# Designing a minibinder for a Pyrobaculum Roadblock/LC7 protein

The target is a Roadblock/LC7 family protein from the archaeon Pyrobaculum. Its site combines a helical surface, rich in alanine and leucine and edged by charged residues, with a neighbouring strand and loop.

Target sequence: MESKYREELSLFLSRTGGDVLGAVMARRDGLPVASAAPGMDPKAISALAALALGTLRKVGDELKIGGVRQVVAYYDSRVIVMWPARELYIIAVANADANIGLIFLELERLAKRLAEL

Starting binder, 92 residues: DDDDDAEEVVKIWAKLAKILARQKAAVKDPGAQKLINLMAESLKEMAEEFIRRHYGEEGISDEVARIIELLEELLEDNPDAAEIAELLEELE

Here is the predicted structure of the unmutated complex.
Amino acid sequence: MESKYREELSLFLSRTGGDVLGAVMARRDGLPVASAAPGMDPKAISALAALALGTLRKVGDELKIGGVRQVVAYYDSRVIVMWPARELYIIAVANADANIGLIFLELERLAKRLAEL
Amino acid sequence: DDDDDAEEVVKIWAKLAKILARQKAAVKDPGAQKLINLMAESLKEMAEEFIRRHYGEEGISDEVARIIELLEELLEDNPDAAEIAELLEELE
Repeated sequence: MESKYREELSLFLSRTGGDVLGAVMARRDGLPVASAAPGMDPKAISALAALALGTLRKVGDELKIGGVRQVVAYYDSRVIVMWPARELYIIAVANADANIGLIFLELERLAKRLAEL
Repeated sequence: DDDDDAEEVVKIWAKLAKILARQKAAVKDPGAQKLINLMAESLKEMAEEFIRRHYGEEGISDEVARIIELLEELLEDNPDAAEIAELLEELE
């Protein structure tokens, strides 16, 4: 199972034209399930992203505006996209000038493929 | 590999729990207190999910339980500062 997830992450990276530097699949408890993130710390990415997404879920509950669909966070040098996909989170770390529209399209495609596995 | 990942993630959780405890003690603004509580609740849920999925490694589970105890005390209506200090020491 981990090797299939890793293969899908590698394909996702190749389909986003080099804009995505690394990607991680994480459990809701923050443990990584798979990663294709050379030079990065997938454990830290998973733990921090899961806390961020979990907190935003509670914000949505507090405000009564529903669940989180996607999160995009722009940092000085990177953009991080967080995509809930059933029981997993997909986290992509990309260049700040990345083609965000393409990343969204490919993340939606990946999430659908994970549902078929 | 899975055990290494879990140990590292638990260390990150312990650090985050300590930060939340210190922030809650220092911050007086009600809106900031609410955000700290929401973060503490989210971290506690992550730790509880971990316990449900990892029953075999007793050392890691004990540390996660101590993190949950700290977060539960932080979320009390009237948190006991001495209990929090004791729980923070136990996370060392």

All structures and binding effects described here are predictions, not measurements. Substitutions are always in the binder, and each trial builds on, and is compared with, the best design so far.

## Helices 1 and 2 against the target's helical surface

Trial 1. What happens with serine in place of Asp5 and leucine in place of Glu49? The starting design has no reliable placement on the target, so its contacts are unknown.

Prediction: Binding is about the same, and the starting design stays. Ser5 in helix 1 rests against target Lys43, while Leu49 in helix 2 only grazes target Arg28 and Asp29.

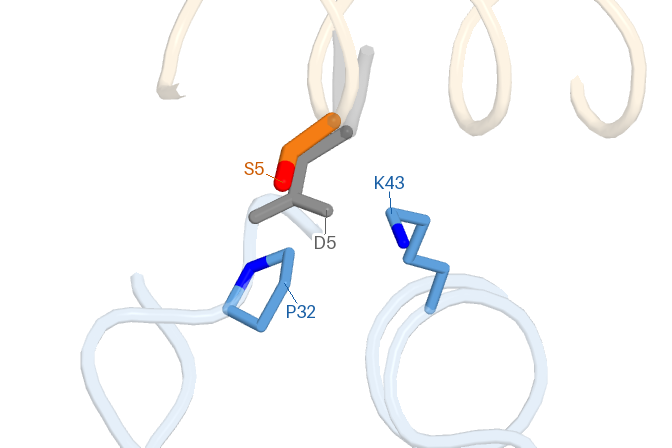
Serine in place of Asp5 near target Pro32 and Lys43, with the old side chain gray, the new one orange and target residues blue. Dashes in these pictures mark polar contacts in a single prediction; the text counts only contacts that most of the models share.

Trial 2. Again with no known contacts to go on, what about aspartate in place of Glu8 and threonine in place of Ser42?

Prediction: The pair is predicted to improve binding and is kept. Asp8 in helix 1 forms a salt bridge with target Lys43. Thr42 in helix 2 lies against target Leu51, Gly54 and Thr55, hydrogen bonding to the last. Either substitution could help anchor the binder.

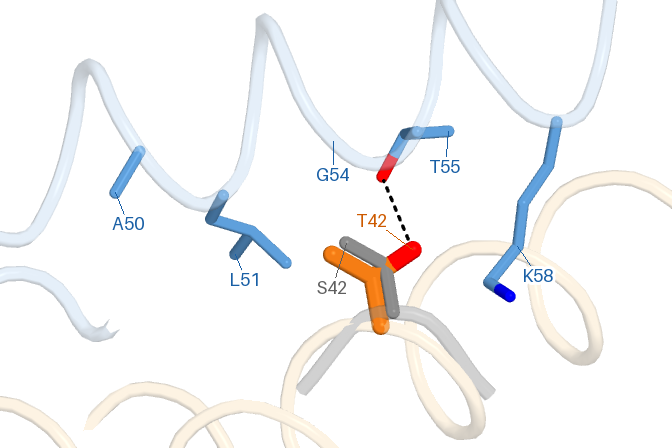
Threonine in place of Ser42, with target Leu51, Gly54 and Thr55.

Trial 3. Val9 touches target Leu31 and Lys43, and Glu45 forms a salt bridge with target Lys58. How do threonine in place of Val9 and lysine in place of Glu45 fare?

Prediction: Predicted affinity decreases, and the binder's placement becomes uncertain. Lys45 may repel target Lys58, and threonine may be too polar for a hydrophobic contact.

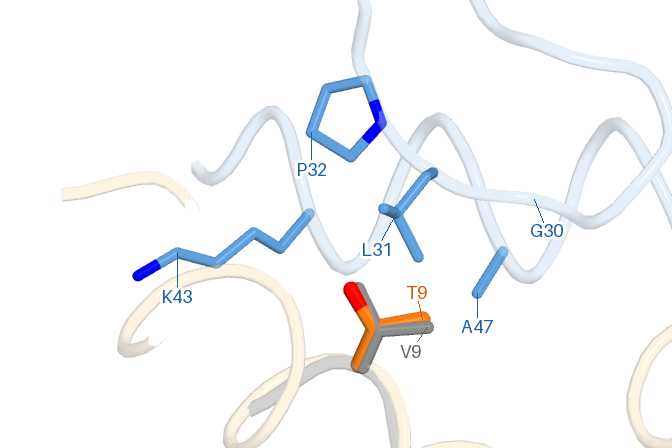
Threonine in place of Val9, with target Leu31 and Lys43.

Trial 4. Lys34 forms a salt bridge with target Glu62, while Met46 meets target Asp29, Ala50 and Leu51. What follows from arginine in place of Lys34 and phenylalanine in place of Met46?

Prediction: The variant is predicted to bind worse and cannot be placed reliably. Arginine preserves the charge, so the rigid ring at 46 is the likelier cause, though it is not tested alone.

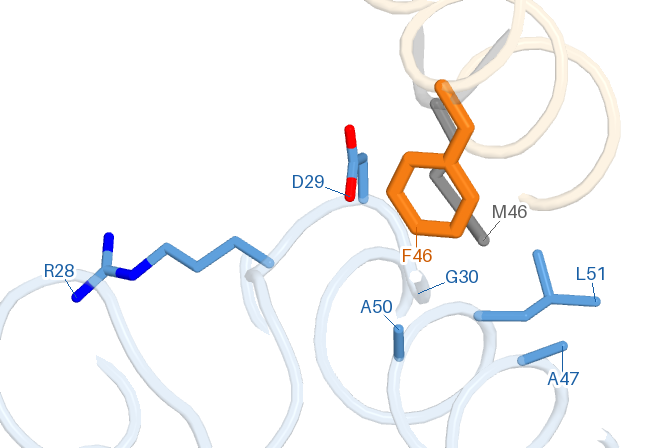
Phenylalanine in place of Met46, with target Asp29, Ala50 and Leu51.

Trial 5. Asp1 makes no lasting contact, and Thr42 sits on target Leu51, Gly54 and Thr55. What about methionine in place of Asp1 and aspartate in place of Thr42?

Prediction: This pair comes out behind in the prediction, with no settled binding position. Burying a charge against that uncharged patch is probably costly.

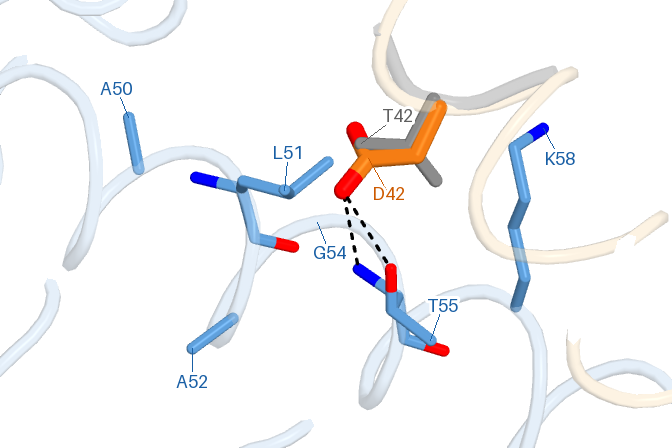
Aspartate in place of Thr42, with target Leu51, Gly54 and Thr55.

## The target's Asp29 loop and nearby leucines

Trial 6. Trp13 only brushes target Asp29 and Ala47, and Ile67 in helix 3 lies outside the interface. What do glutamine in place of Trp13 and valine in place of Ile67 do?

Prediction: Predicted affinity increases, and both are carried forward. Gln13 hydrogen bonds to the backbone of target Asp29, while Val67 stays out of contact. Thr42 adds a bond to the backbone of target Thr55, and Phe50 now meets target Asp29. A compact amide plausibly suits the loop better than a bulky ring.

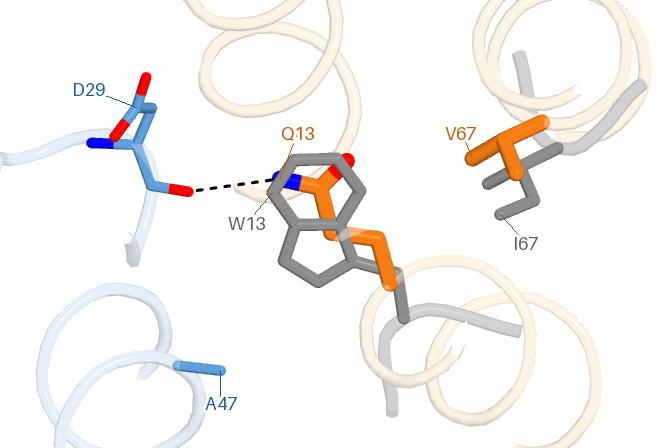
Glutamine in place of Trp13 and valine in place of Ile67, with target Asp29 and Ala47.

Trial 7. Ala6 lightly touches target Leu31, and Leu16 nestles against target Leu48 and Leu51. What happens with histidine in place of Ala6 and asparagine in place of Leu16?

Prediction: The substitutions are predicted to weaken binding greatly, and no dependable complex emerges. Polar asparagine probably spoils the leucine cluster, although histidine could also crowd the loop.

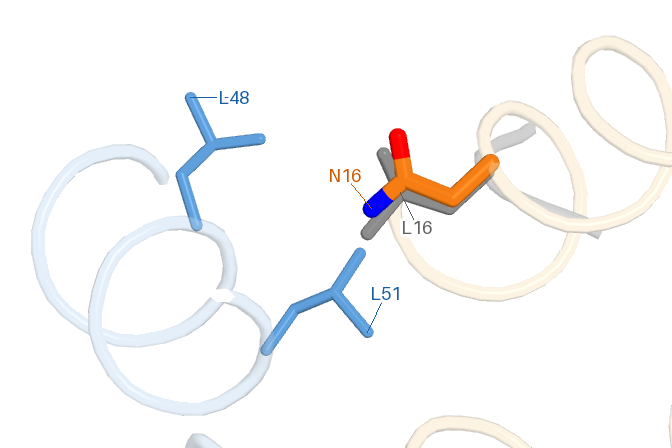
Asparagine in place of Leu16, with target Leu48 and Leu51.

Trial 8. Asp8 pairs with target Lys43, and Gln13 bonds to the backbone of target Asp29. What if glutamate stands in place of each?

Prediction: The variant is predicted to bind worse. Glu8 keeps the salt bridge, and binder Asp2 no longer sits near the like-charged target Glu2, but Glu13 hardly reaches target Asp29. A likely reason is that glutamate cannot donate glutamine's hydrogen bond and brings negative charge toward an aspartate.

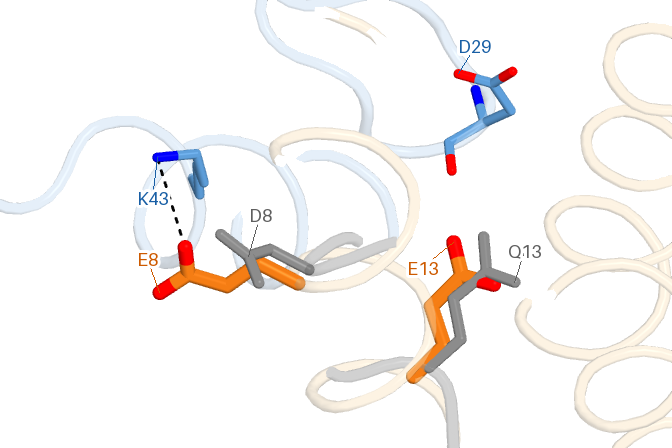
Glutamate in place of both Asp8 and Gln13, with target Asp29 and Lys43.

Trial 9. Lys34 still pairs with target Glu62, and Met46 covers target Asp29, Ala50 and Leu51. How does arginine in place of Lys34 fare with alanine in place of Met46?

Prediction: Predicted affinity decreases sharply, leaving the binder's position unresolved. Alanine probably leaves a gap at 46, though a cost from arginine cannot be excluded.

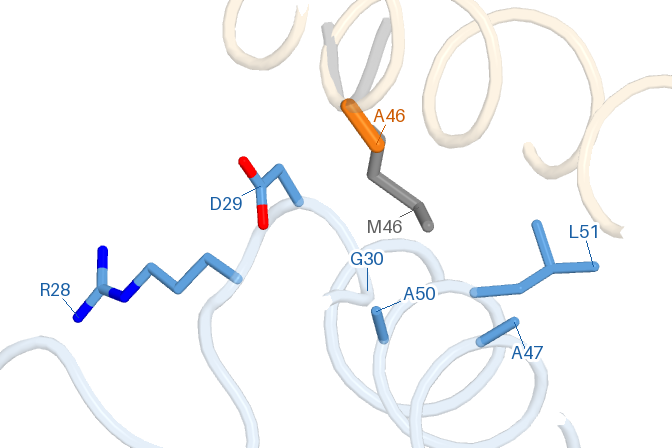
Alanine in place of Met46, with target Asp29, Ala50 and Leu51.

Trial 10. Met46 has those same neighbours, and Phe50 leans on target Asp29 and Leu31. What about glutamine in place of Met46 and valine in place of Phe50?

Prediction: The pair is predicted to strengthen binding and is kept. Gln46 gives up target Leu51 but hydrogen bonds to the backbones of target Arg28 and Ala50. Val50 still touches target Asp29, and Val9 gains target Gly30. The new bonds may outweigh several costs: Thr42 loses its bonds to target Thr55, Asp5 leaves target Lys43, and Glu49 nears the like-charged target Asp29.

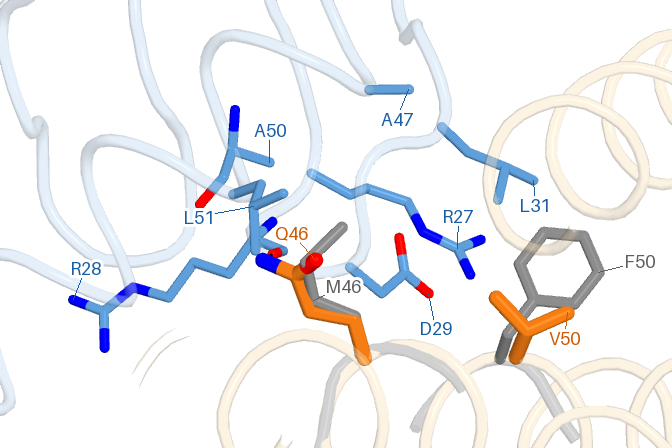
Glutamine in place of Met46 and valine in place of Phe50, with target Arg28, Asp29, Leu31 and Ala50.

Trial 11. Leu16 contacts target Leu48 and Leu51, and Glu41 lies along target Lys58. What comes of tryptophan in place of Leu16 and tyrosine in place of Glu41?

Prediction: They are predicted to impair binding, although both rings keep the old partners. Asp5 gains target Pro32 and Lys43, and binder Leu43 gains target Leu51, but Ile12 loses target Lys43. The added bulk may shift helix 1 unfavorably.

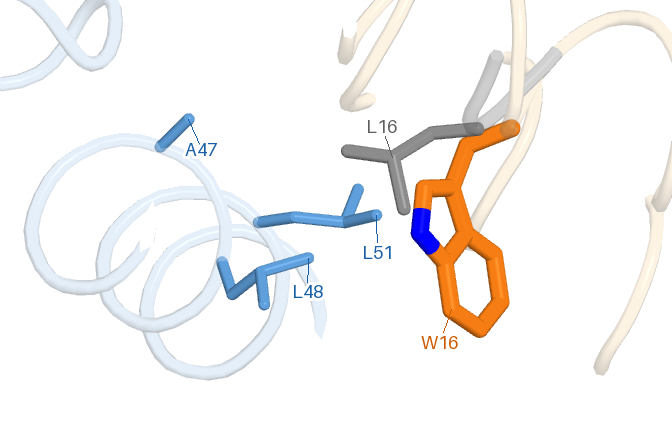
Tryptophan in place of Leu16, with target Ala47, Leu48 and Leu51.

Trial 12. Ile12 fits against target Lys43, Ala44 and Ala47, and Gln46 bonds to target Arg28 and Ala50. How do leucine in place of Ile12 and histidine in place of Gln46 compare?

Prediction: The variant comes out far behind in the prediction. Leu12 keeps the same neighbours, and Asp5 regains target Lys43. His46 holds the backbone bond to target Arg28 but not that to Ala50, Gln13 loses its bond, and Val9 leaves target Gly30. The ring may be unable to reproduce glutamine's bridging geometry.

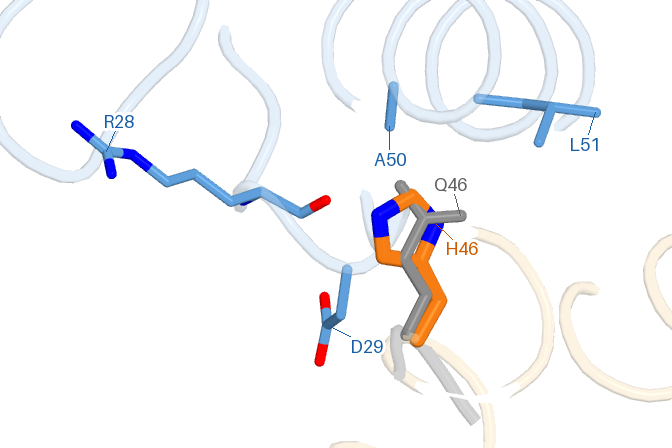
Histidine in place of Gln46, with target Arg28, Asp29 and Ala50.

## Along the binder's helix 2

Trial 13. Glu41 touches target Lys58, and Arg53 rests on target Arg27 despite their like charges. What happens with asparagine in place of Glu41 and alanine in place of Arg53?

Prediction: The variant is predicted to bind far worse. Asn41 hydrogen bonds to target Lys58, which Thr42 now also touches. Ala53 scarcely reaches target Arg27, which forms a salt bridge with Glu49. These contacts do not readily explain the drop, though losing arginine's packing or glutamate's charge may matter.

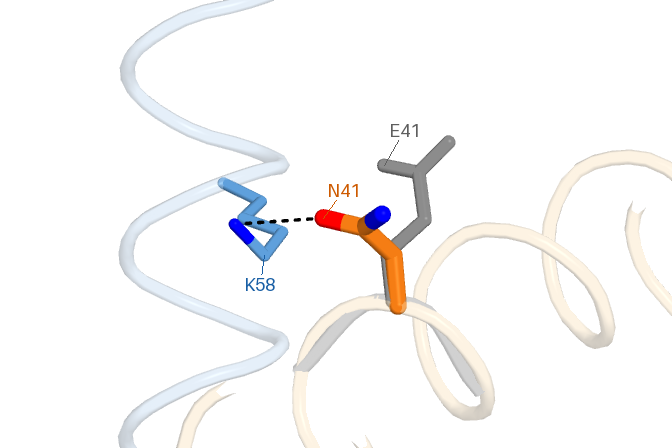
Asparagine in place of Glu41, with target Lys58.

Trial 14. Met39 presses on target Leu51 and Thr55, and Val50 touches target Asp29. What do alanine in place of Met39 and isoleucine in place of Val50 do?

Prediction: The variant is predicted to bind better and becomes the best design so far. Ala39 only skims the old partners, and Ile50 stays on target Asp29. Binder Leu38, Leu43 and Asp5 gain target Val59, Leu51 and Lys43, respectively. A smaller residue at 39 may let the helix settle closer, while isoleucine may fill its space better.

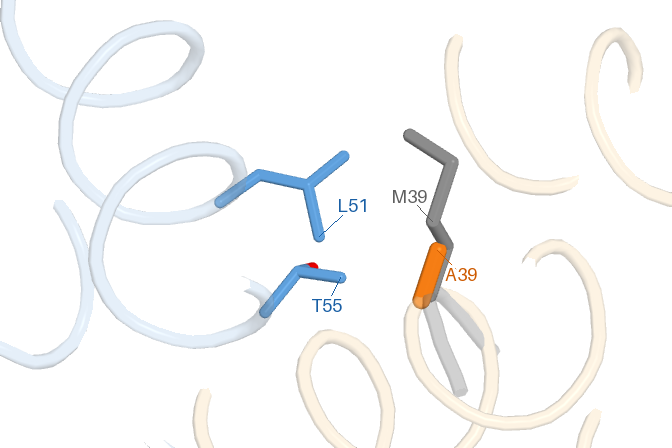
Alanine in place of Met39, with target Leu51 and Thr55.

Trial 15. Glu45 pairs with target Lys58, and Gln46 bridges the backbones of target Arg28 and Ala50. What if alanine stands in place of both?

Prediction: Predicted affinity decreases steeply, and the binder has no trustworthy placement. Alanine can form neither the salt bridge nor the side-chain hydrogen bonds, and either loss could be responsible.

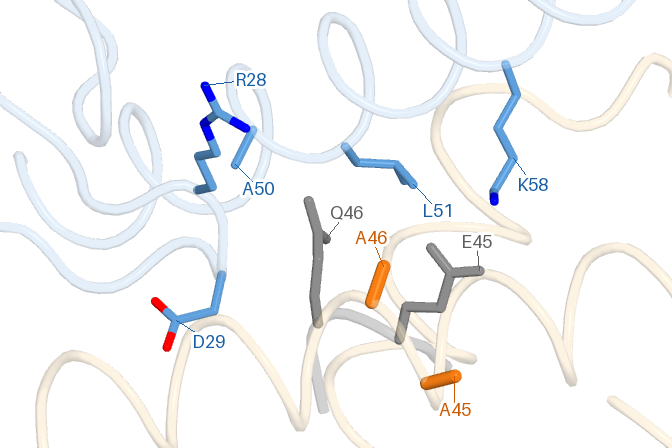
Alanine in place of Glu45 and Gln46, overlaid on the earlier design's pose, with target Arg28, Ala50 and Lys58.

## The edges of the interface

Trial 16. Asp1 has no stable partner, and Glu49 lies against the like-charged target Asp29. What about methionine in place of Asp1 and histidine in place of Glu49?

Prediction: The pair is predicted to weaken binding. Met1 grazes target Pro32, and His49 hydrogen bonds to target Arg27 and Asp29. These seemingly favorable contacts leave the result unexplained.

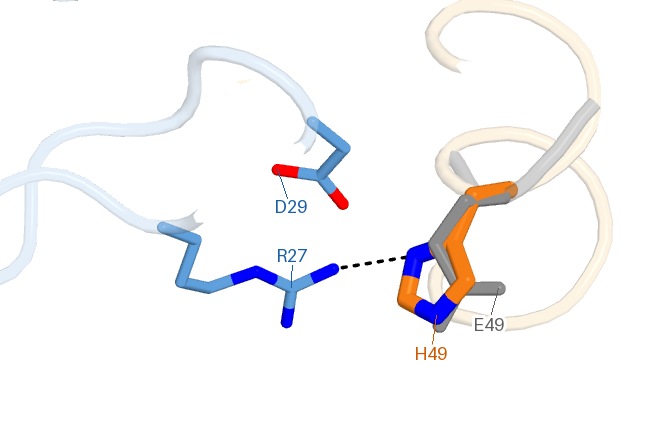
Histidine in place of Glu49, with target Arg27 and Asp29.

Trial 17. With Asp1 still free and Ile50 on target Asp29, how do methionine in place of Asp1 and valine in place of Ile50 fare?

Prediction: They come out behind in the prediction. Met1 spreads over target Leu31, Pro32 and Val33, and Val50 retains target Asp29. The contacts show no clear cause, although valine offers less surface for packing.

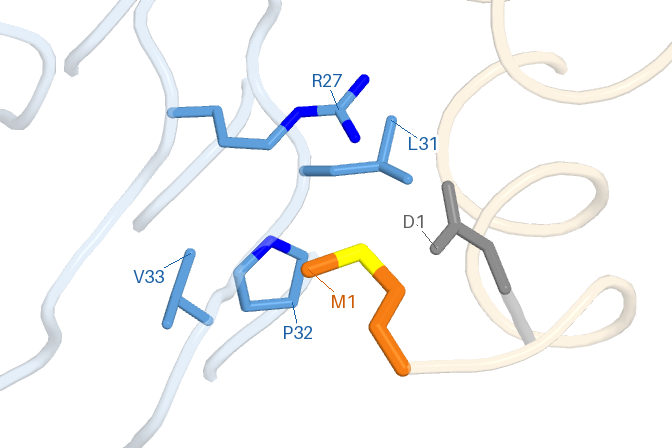
Methionine in place of Asp1, with the old binder overlaid on the new pose, beside target Leu31, Pro32 and Val33.

Trial 18. Lys34 forms its salt bridge with target Glu62, and Ala85 in helix 4 is outside the interface. What follows from phenylalanine in place of Lys34 and isoleucine in place of Ala85?

Prediction: Predicted affinity is essentially unchanged, and neither is kept. Phe34 lies against target Glu62 and Ile85 makes no lasting contact, suggesting that this salt bridge is dispensable.

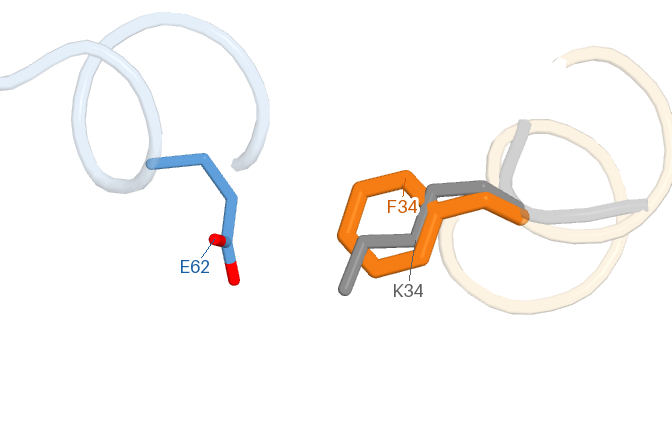
Phenylalanine in place of Lys34, with target Glu62.

Trial 19. Ile50 touches target Asp29, while binder Asp62 in helix 3 has no regular target partner. What happens with valine in place of Ile50 and alanine in place of Asp62?

Prediction: The variant is predicted to bind worse. Val50 still meets target Asp29, and Ala62 stays out of contact. Both returns to valine fall behind, which suggests that isoleucine's extra carbon helps, though neither trial isolates it.

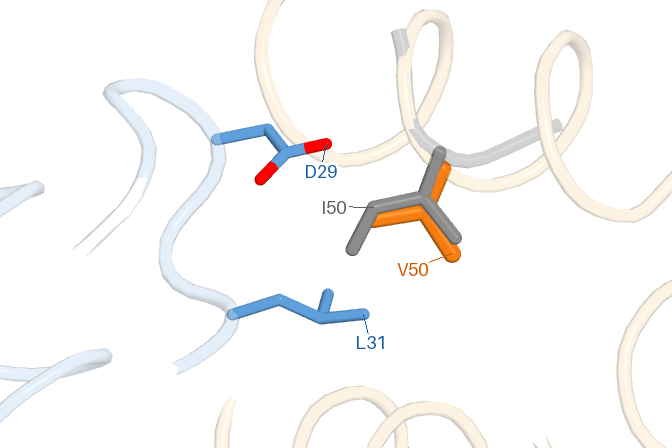
Valine in place of Ile50, with target Asp29 and Leu31.

## What this target wants from a binder

The best design overall comes from trial 14 and is predicted to bind far better than the start. It carries Asp8, Gln13, Ala39, Thr42, Gln46, Ile50 and Val67.

Final sequence: DDDDDAEDVVKIQAKLAKILARQKAAVKDPGAQKLINLAAETLKEQAEEIIRRHYGEEGISDEVARVIELLEELLEDNPDAAEIAELLEELE

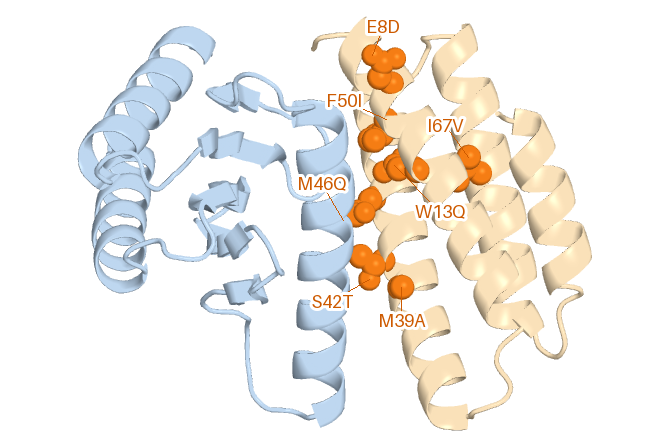
The final complex, with the target pale blue, the binder pale orange and side chains that differ from the start as orange spheres.

Because substitutions come in pairs, preferences at single positions are inferences. Helices 1 and 2 carry the interface. The predictions favor a hydrophobic core of Val9, Ile12, Leu16, Leu38 and Leu43, with small Ala39 and uncharged Thr42 beside target Leu51. They favor glutamines at 13 and 46 that hydrogen bond to the target's backbone, and isoleucine at 50. Around the rim, the favored design sets acidic Asp5 and Asp8 by target Lys43, Glu41 and Glu45 by target Lys58, and the long Arg53 against target Arg27. Position 34 appears more tolerant.

The predictions disfavor variants with polar residues at 9 or 16, tryptophan at 16, negative charge at 13 or 42, no acid at 41 or 45, or a ring or alanine at 46. They also give no support to removing like-charge neighbours by reflex, since the variants that do so at 49 and 53 fall behind.